# Designing a minibinder for an SCP2 sterol-binding domain

The target was an SCP2 sterol-binding domain-containing protein from an Actinomycetes bacterium.

Target sequence: MAEINLDDIPEEQIAEALKGATDEQVLEGFRAVGVKESLDRTFHTMQKHFLPEKAEGVVAEVQWVVTDQGEEFPYLASIADGKCTITSGKGASPRVSLTMDLVTFVRLIMGQAQGPQLFMTGKLKVAGDLMFAQRVSGFFAAA

Starting binder sequence: MRRAILAFLYRQLRRLIKRLKELKKEAEKNPEAEEEVEKVKEQIFEIIILIIFFFEREERRRRRRRRRRRRRR

Co-folded model of the target and the binder:
Amino acid sequence: MAEINLDDIPEEQIAEALKGATDEQVLEGFRAVGVKESLDRTFHTMQKHFLPEKAEGVVAEVQWVVTDQGEEFPYLASIADGKCTITSGKGASPRVSLTMDLVTFVRLIMGQAQGPQLFMTGKLKVAGDLMFAQRVSGFFAAA
Amino acid sequence: MRRAILAFLYRQLRRLIKRLKELKKEAEKNPEAEEEVEKVKEQIFEIIILIIFFFEREERRRRRRRRRRRRRR
């Protein structure tokens, strides 16, 4: 790794590097690596950052479905006993299903968009227990 | 410091994506380039993970430090 002195970087260069389109850069990375492979790694990381104290007493399955170019990428989060396991696939009867396209998913995990706003604008589709869906983002350390 | 780290991470991400696209073209003719393709994919994703988690972790640490400084005067 090249040595970088972060204290020497002018604020103008920092602002320029962060100006606009940061979600598009991450999205480009997802697609360059491969959408399925990128999502597998993302959900694995989400599993590792699960917060048991935010899900006390929760026994539920949360279905994630990310779509891109007509293809679905389902991931099932199984929560019980202070543990969360996320696997590729669809569950038989999840308590809630969260469906969104890849662009929306990237913005959500980066914190550039919030679940309620995405739901209100139709970018996040929620099926099942809507009240429970509102808690889901709190189960994971910000991303 | 968080903004500077993010700026560095986004710069590296753009560089690695460009390199990956070049390597994918080379791999069509040279199977040995496929190993480097996979290495660059891993590097790209490590950067992406840092962007996502560094943003949230650093913000939480800054909130704790501000609260502690207010109480320790």

All structures and outcomes here were computed, and no measurement of affinity supports them.

## The start of the first helix

Trial 1 made the edit L6V, which was predicted to be strongly deleterious. Binder Leu6, in the first helix, had only grazed target Leu18, yet with valine the complex could no longer be modelled with confidence. So slight a contact does not explain the result, although leucine may have supported the binder's own fold. The starting design remained the running best.

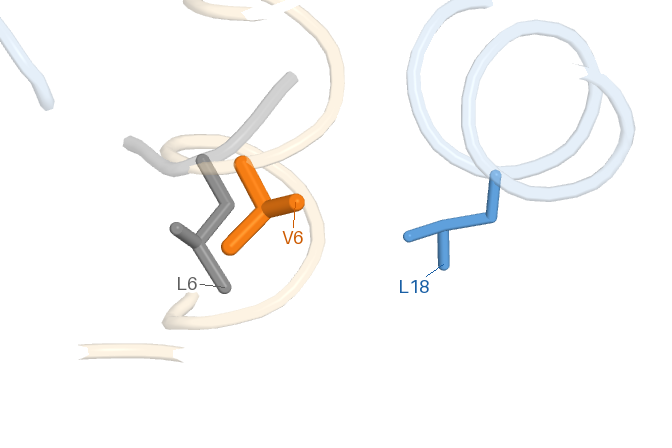
L6V is shown near target Leu18, with the old side chain in gray, the new one in orange and the target in blue. Throughout, dashed lines are the polar contacts of just the one model drawn; only those that persist from model to model count as bonds in the text.

Trial 2 combined F8D with E38D in the second helix, and the pair ranked far worse and was dropped. Binder Phe8 had packed against target Ile4, while binder Glu38 lay near the like charge of target Glu37. Neither aspartate made a steady contact, and the binder shifted, losing packing from its Arg3, Ala4 and Ile5. A carboxylate plausibly suited the nonpolar patch around target Ile4 poorly, but the edits were not tested separately.

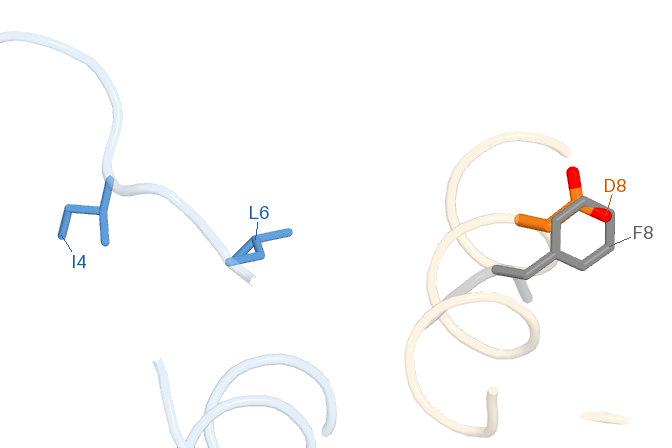
F8D is shown with target Ile4 and Leu6.

Trial 3 paired F8T with I49L in the second helix and was predicted to be neutral, so neither was kept. Binder Thr8 only brushed target Leu6 and Ile9, while binder Leu49 packed against target Thr45 as isoleucine had. Unless the edits offset each other, the ring at position 8 was dispensable, suggesting that its removal alone did not account for trial 2.

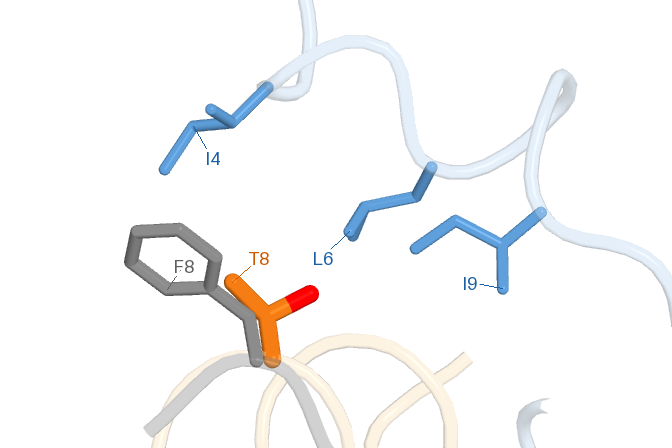
F8T is shown with target Ile4, Leu6 and Ile9.

## The second helix and its tail

In trial 4, I49F was computed to be favorable and gave a new running best. Where binder Ile49 had packed only against target Thr45, phenylalanine also reached target Arg41 and Thr42. The broad ring probably covered more of this helical surface, where the arginine stem and threonine methyl groups offer nonpolar contact. Nearby, binder Phe45 gave up target Thr42 and gained target Val33.

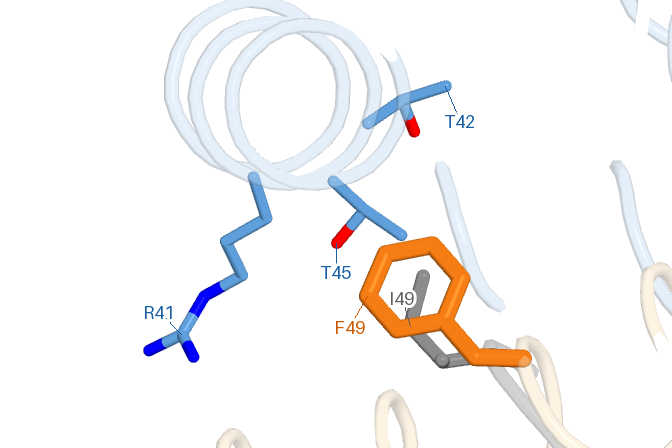
I49F is shown with target Arg41, Thr42 and Thr45.

Trial 5 introduced R71A, which ranked about level with the running best and was not retained. Binder position 71, in the arginine-rich end of the second helix, made no steady contact with either side chain, so its charge apparently contributed little.

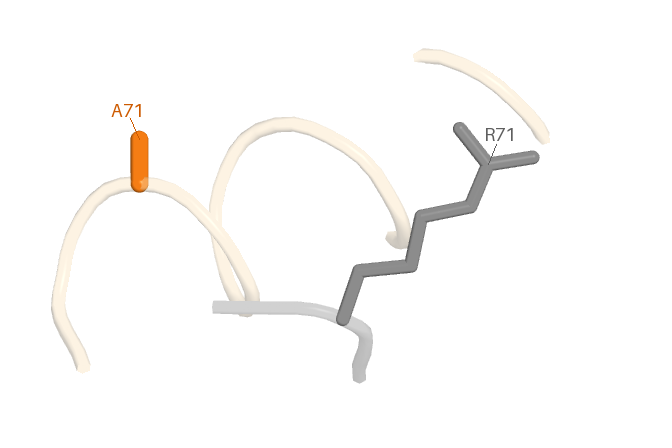
R71A is shown with the old binder laid onto the new pose and no target residue close enough to draw.

The edit in trial 6, R72P, was predicted to be neutral and was set aside. Neither arginine nor proline at this binder position engaged the target. Proline disrupts helices, but one residue from the chain's end there was presumably little to disrupt.

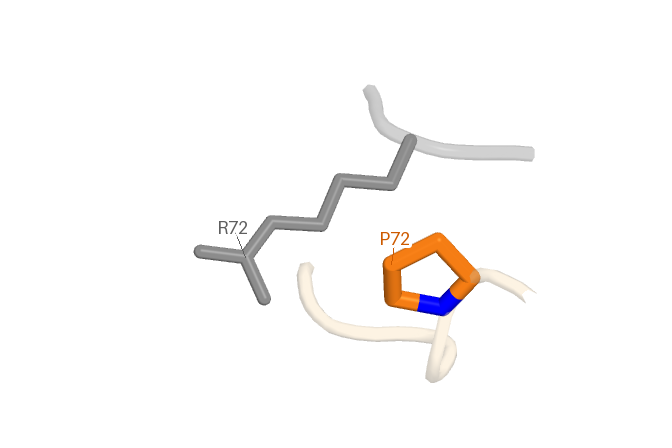
R72P is shown with the old binder laid onto the new pose, too far from the target for any of its residues to appear.

## The surfaces around target Val33, Ile109 and Ile14

Trial 7 joined K24I with K41Y, giving what was expected to be a much weaker binder, and both were discarded. Binder Lys24, in the first helix, had donated a hydrogen bond to the backbone of target Ala32. Binder Lys41, in the second, had packed against target Val33 and Glu37 and formed a salt bridge with the latter. The variant had no reliable pose. Isoleucine cannot supply that hydrogen bond, nor tyrosine that charge, and either loss might have been responsible.

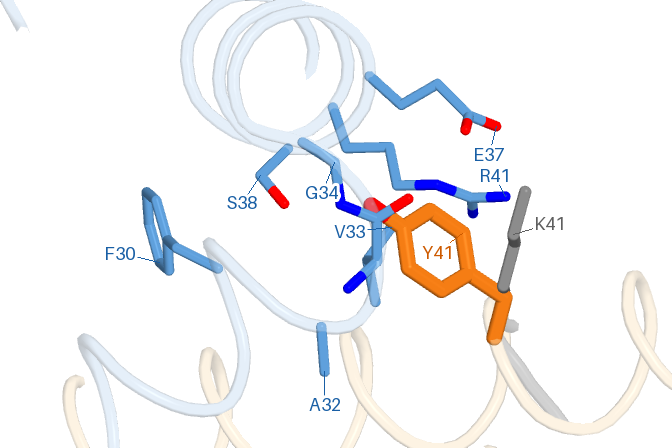
K41Y is shown near target Val33, Glu37 and Arg41, with the variant laid onto the earlier design's pose.

In trial 8, L6W and F45Y together were computed to be highly unfavorable, leaving the running best unchanged. Binder Leu6 had scarcely met target Leu18, whereas binder Phe45 had nestled among target Phe30, Val33, Ser38 and Arg41. No dependable pose emerged. Tyrosine may have pushed a hydroxyl into a largely nonpolar site, but position 6 had already proved sensitive, so the cause remained uncertain.

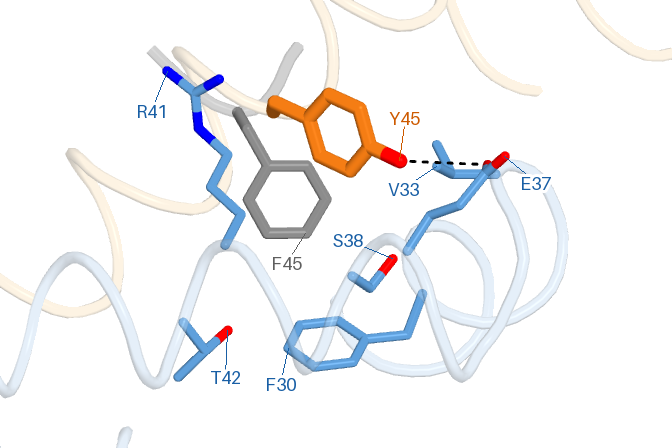
F45Y is shown among target Phe30, Val33, Ser38 and Arg41.

Trial 9 tested E56W with R57Y, late in the second helix; the pair ranked about the same and was not adopted. Binder Glu56 had lightly touched target Thr22 and Met110, while tryptophan hydrogen-bonded to the backbone of target Ile109 and packed against Gly111 and Ala142. Binder Arg57, however, had hydrogen-bonded to the backbone of target Ala142 and packed against it and Ala143, and tyrosine kept none of this. The pose shifted, and gains and losses may have cancelled.

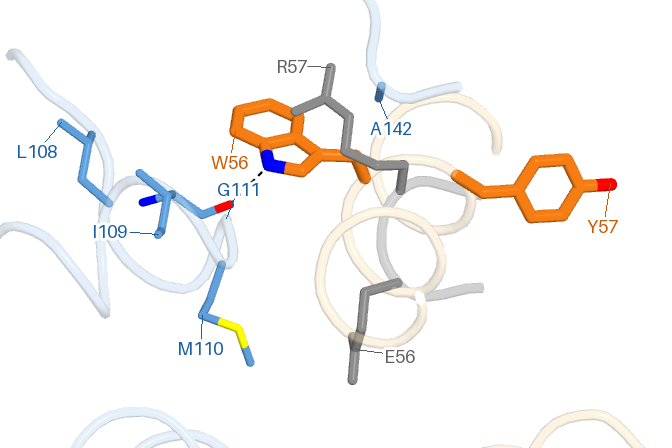
E56W and R57Y are shown near target Ile109, Gly111 and Ala142, with the old binder laid onto the new pose.

Trial 10 made the edit I17V, which was predicted to leave binding essentially unchanged and was not carried forward. Binder Ile17, midway along the first helix, had packed against target Glu28 and Gly29. The shorter valine retained only Glu28, suggesting that the reach to Gly29 mattered little by itself.

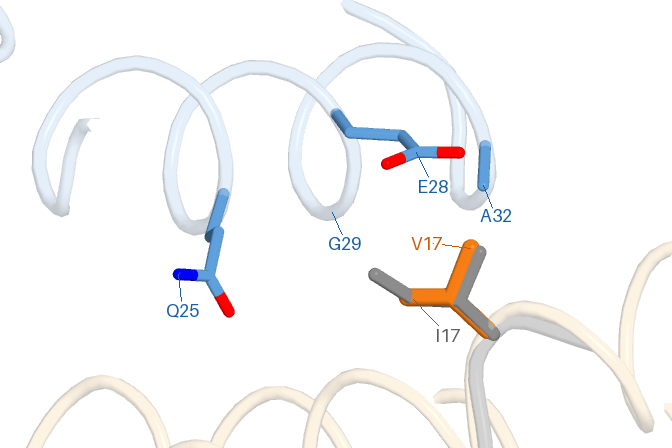
I17V is shown with target Gln25, Glu28, Gly29 and Ala32.

In trial 11, A4I with K41L was predicted to diminish binding sharply, and the pair was rejected. Binder Ala4 had packed against target Ile14, and binder Lys41 had paired with target Glu37 while lying against Val33. The variant could not be placed confidently. As in trial 7, removing the charge at position 41 accompanied a large decline, which pointed to the salt bridge. Crowding by isoleucine at position 4 was also possible.

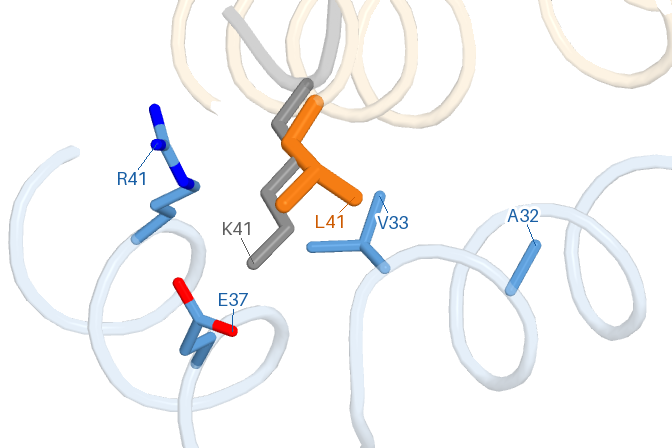
K41L is shown near target Val33, Glu37 and Arg41, with the variant laid onto the earlier design's pose.

Trial 12 introduced A7R, which ranked worse and was not kept. Binder Ala7 had packed against target Ile14 and Leu18, whereas arginine only skimmed target Leu6 and Leu18. The pose shifted, and far along the binder, Arg60 lost its hydrogen bond to the backbone of target Gly111. A long, charged side chain probably fitted poorly where a methyl group had let the helix lie against nonpolar residues.

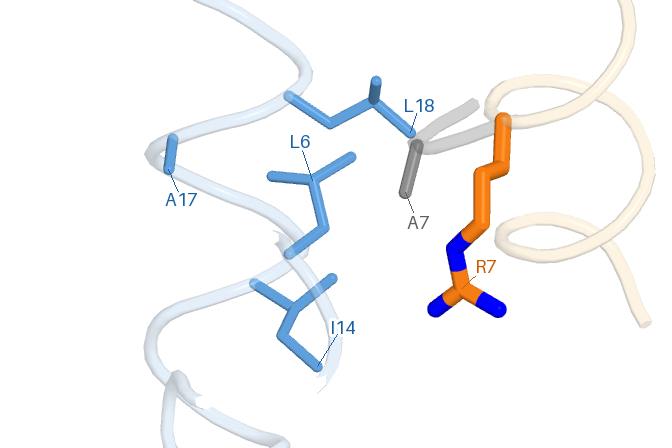
A7R is shown with target Leu6, Ile14, Ala17 and Leu18.

## The surfaces around target Phe30, Met110 and Gln25

Trial 13 combined F45L and F55V, which were predicted to boost binding and became part of the running best. Binder Leu45 kept the contacts of phenylalanine with target Phe30, Val33, Ser38 and Arg41, so this site did not appear to need a ring. Further along the second helix, binder Phe55 had made no steady contact, but valine packed against target Met110 and Gln112. Binder Glu59 also gained packing against target Gly111 and Gln112, although binder Phe49 and Phe53 lost target Thr45. Smaller side chains may have let the helix settle closer to the target loop, but neither edit could be credited alone.

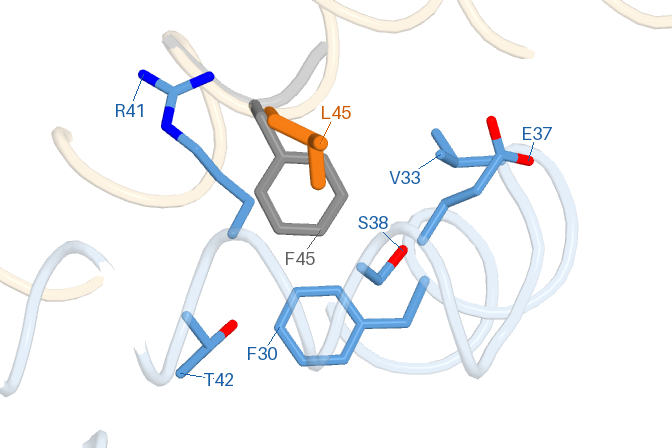
F45L is shown among target Phe30, Val33, Ser38 and Arg41.

In trial 14, Q12T was computed to make no appreciable difference, and glutamine was retained. Binder position 12, in the first helix, had no steady target contact before or after, consistent with a minor role at the interface.

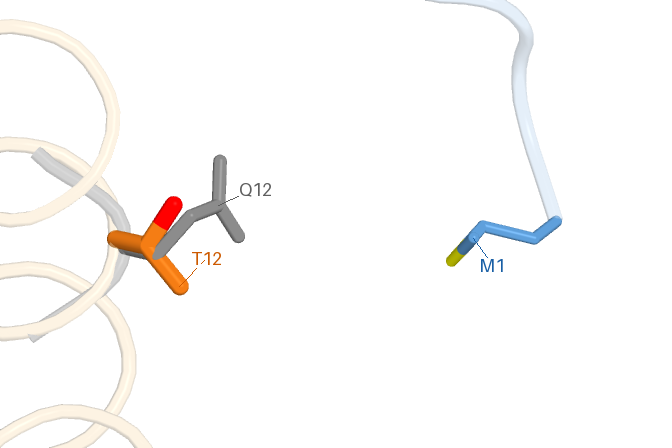
Q12T is shown with target Met1.

Trial 15 made the edit I17L, which was predicted to be deleterious and was dropped. Like valine earlier, binder Leu17 kept target Glu28 and lost Gly29. This time binder Lys21 also lost its salt bridge to target Glu28, and binder Ile44 its packing against target Gly29. Isoleucine and valine both branch next to the backbone, so leucine's more distant branch may have disturbed these neighbors.

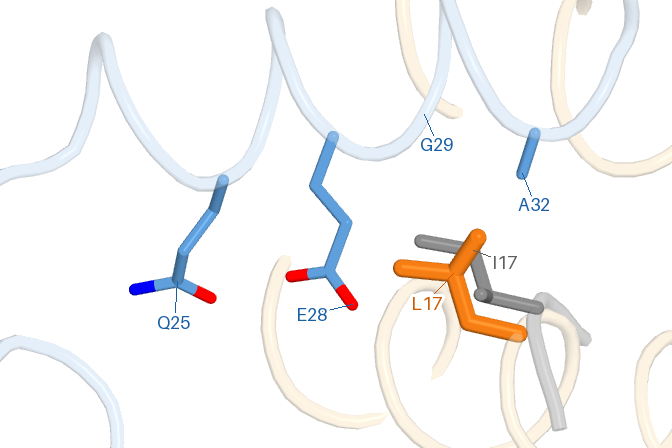
I17L is shown with target Gln25, Glu28, Gly29 and Ala32.

Trial 16 paired R14E with R63H, yielding an expected weaker binder that did not replace the running best. Binder Arg14 had hydrogen-bonded to target Gln25 and the backbone of Ala17, while glutamate barely reached Gln25. Binder Arg63, late in the second helix, had hydrogen-bonded to the backbone of target Gly111 and packed against Gln114; histidine made no steady contact. Both edits removed long donors suited to reaching backbone carbonyls, a likely cost that could not be divided between them.

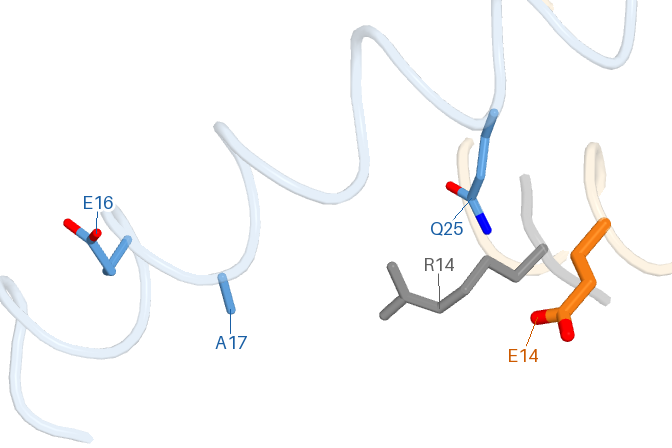
R14E is shown with target Glu16, Ala17 and Gln25.

## The interface as a whole

The overall best design came from trial 13 and carried F45L, I49F and F55V. It ranked far better than the start, with a confidently predicted interface.

Final binder sequence: MRRAILAFLYRQLRRLIKRLKELKKEAEKNPEAEEEVEKVKEQILEIIFLIIFFVEREERRRRRRRRRRRRRR

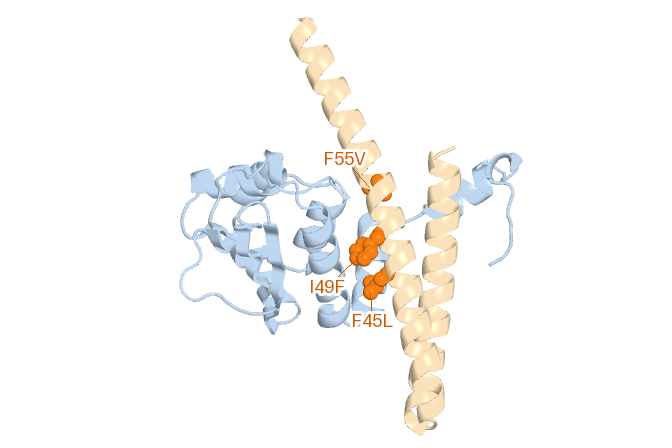
The final complex is shown with the target in pale blue, the binder in pale orange and the side chains that differ from the start as orange spheres.

The predictions favored a nonpolar face on the binder's second helix: Ile44, Leu45 and Ile48 over target Gly29, Phe30 and Val33, an aromatic ring at position 49 against target Arg41 and Thr42, and Ile52 and compact Val55 by target Met110. On the first helix, they favored small Ala7 against target Ile14 and Leu18, isoleucine or valine at position 17, and retention of Leu6 despite its slight contact.

Around this packing, they favored keeping binder Lys41 opposite target Glu37, Lys21 opposite target Glu28, and the donors Arg14, Lys24 and Arg63 near target backbone carbonyls, although none was tested alone. Binder positions 12, 71 and 72 tolerated the edits tried. The predictions argued against valine at position 6, arginine at 7 and leucine at 17 and, less certainly because the edits came in pairs, against aspartate at 8, tyrosine at 45 and an uncharged side chain at 41.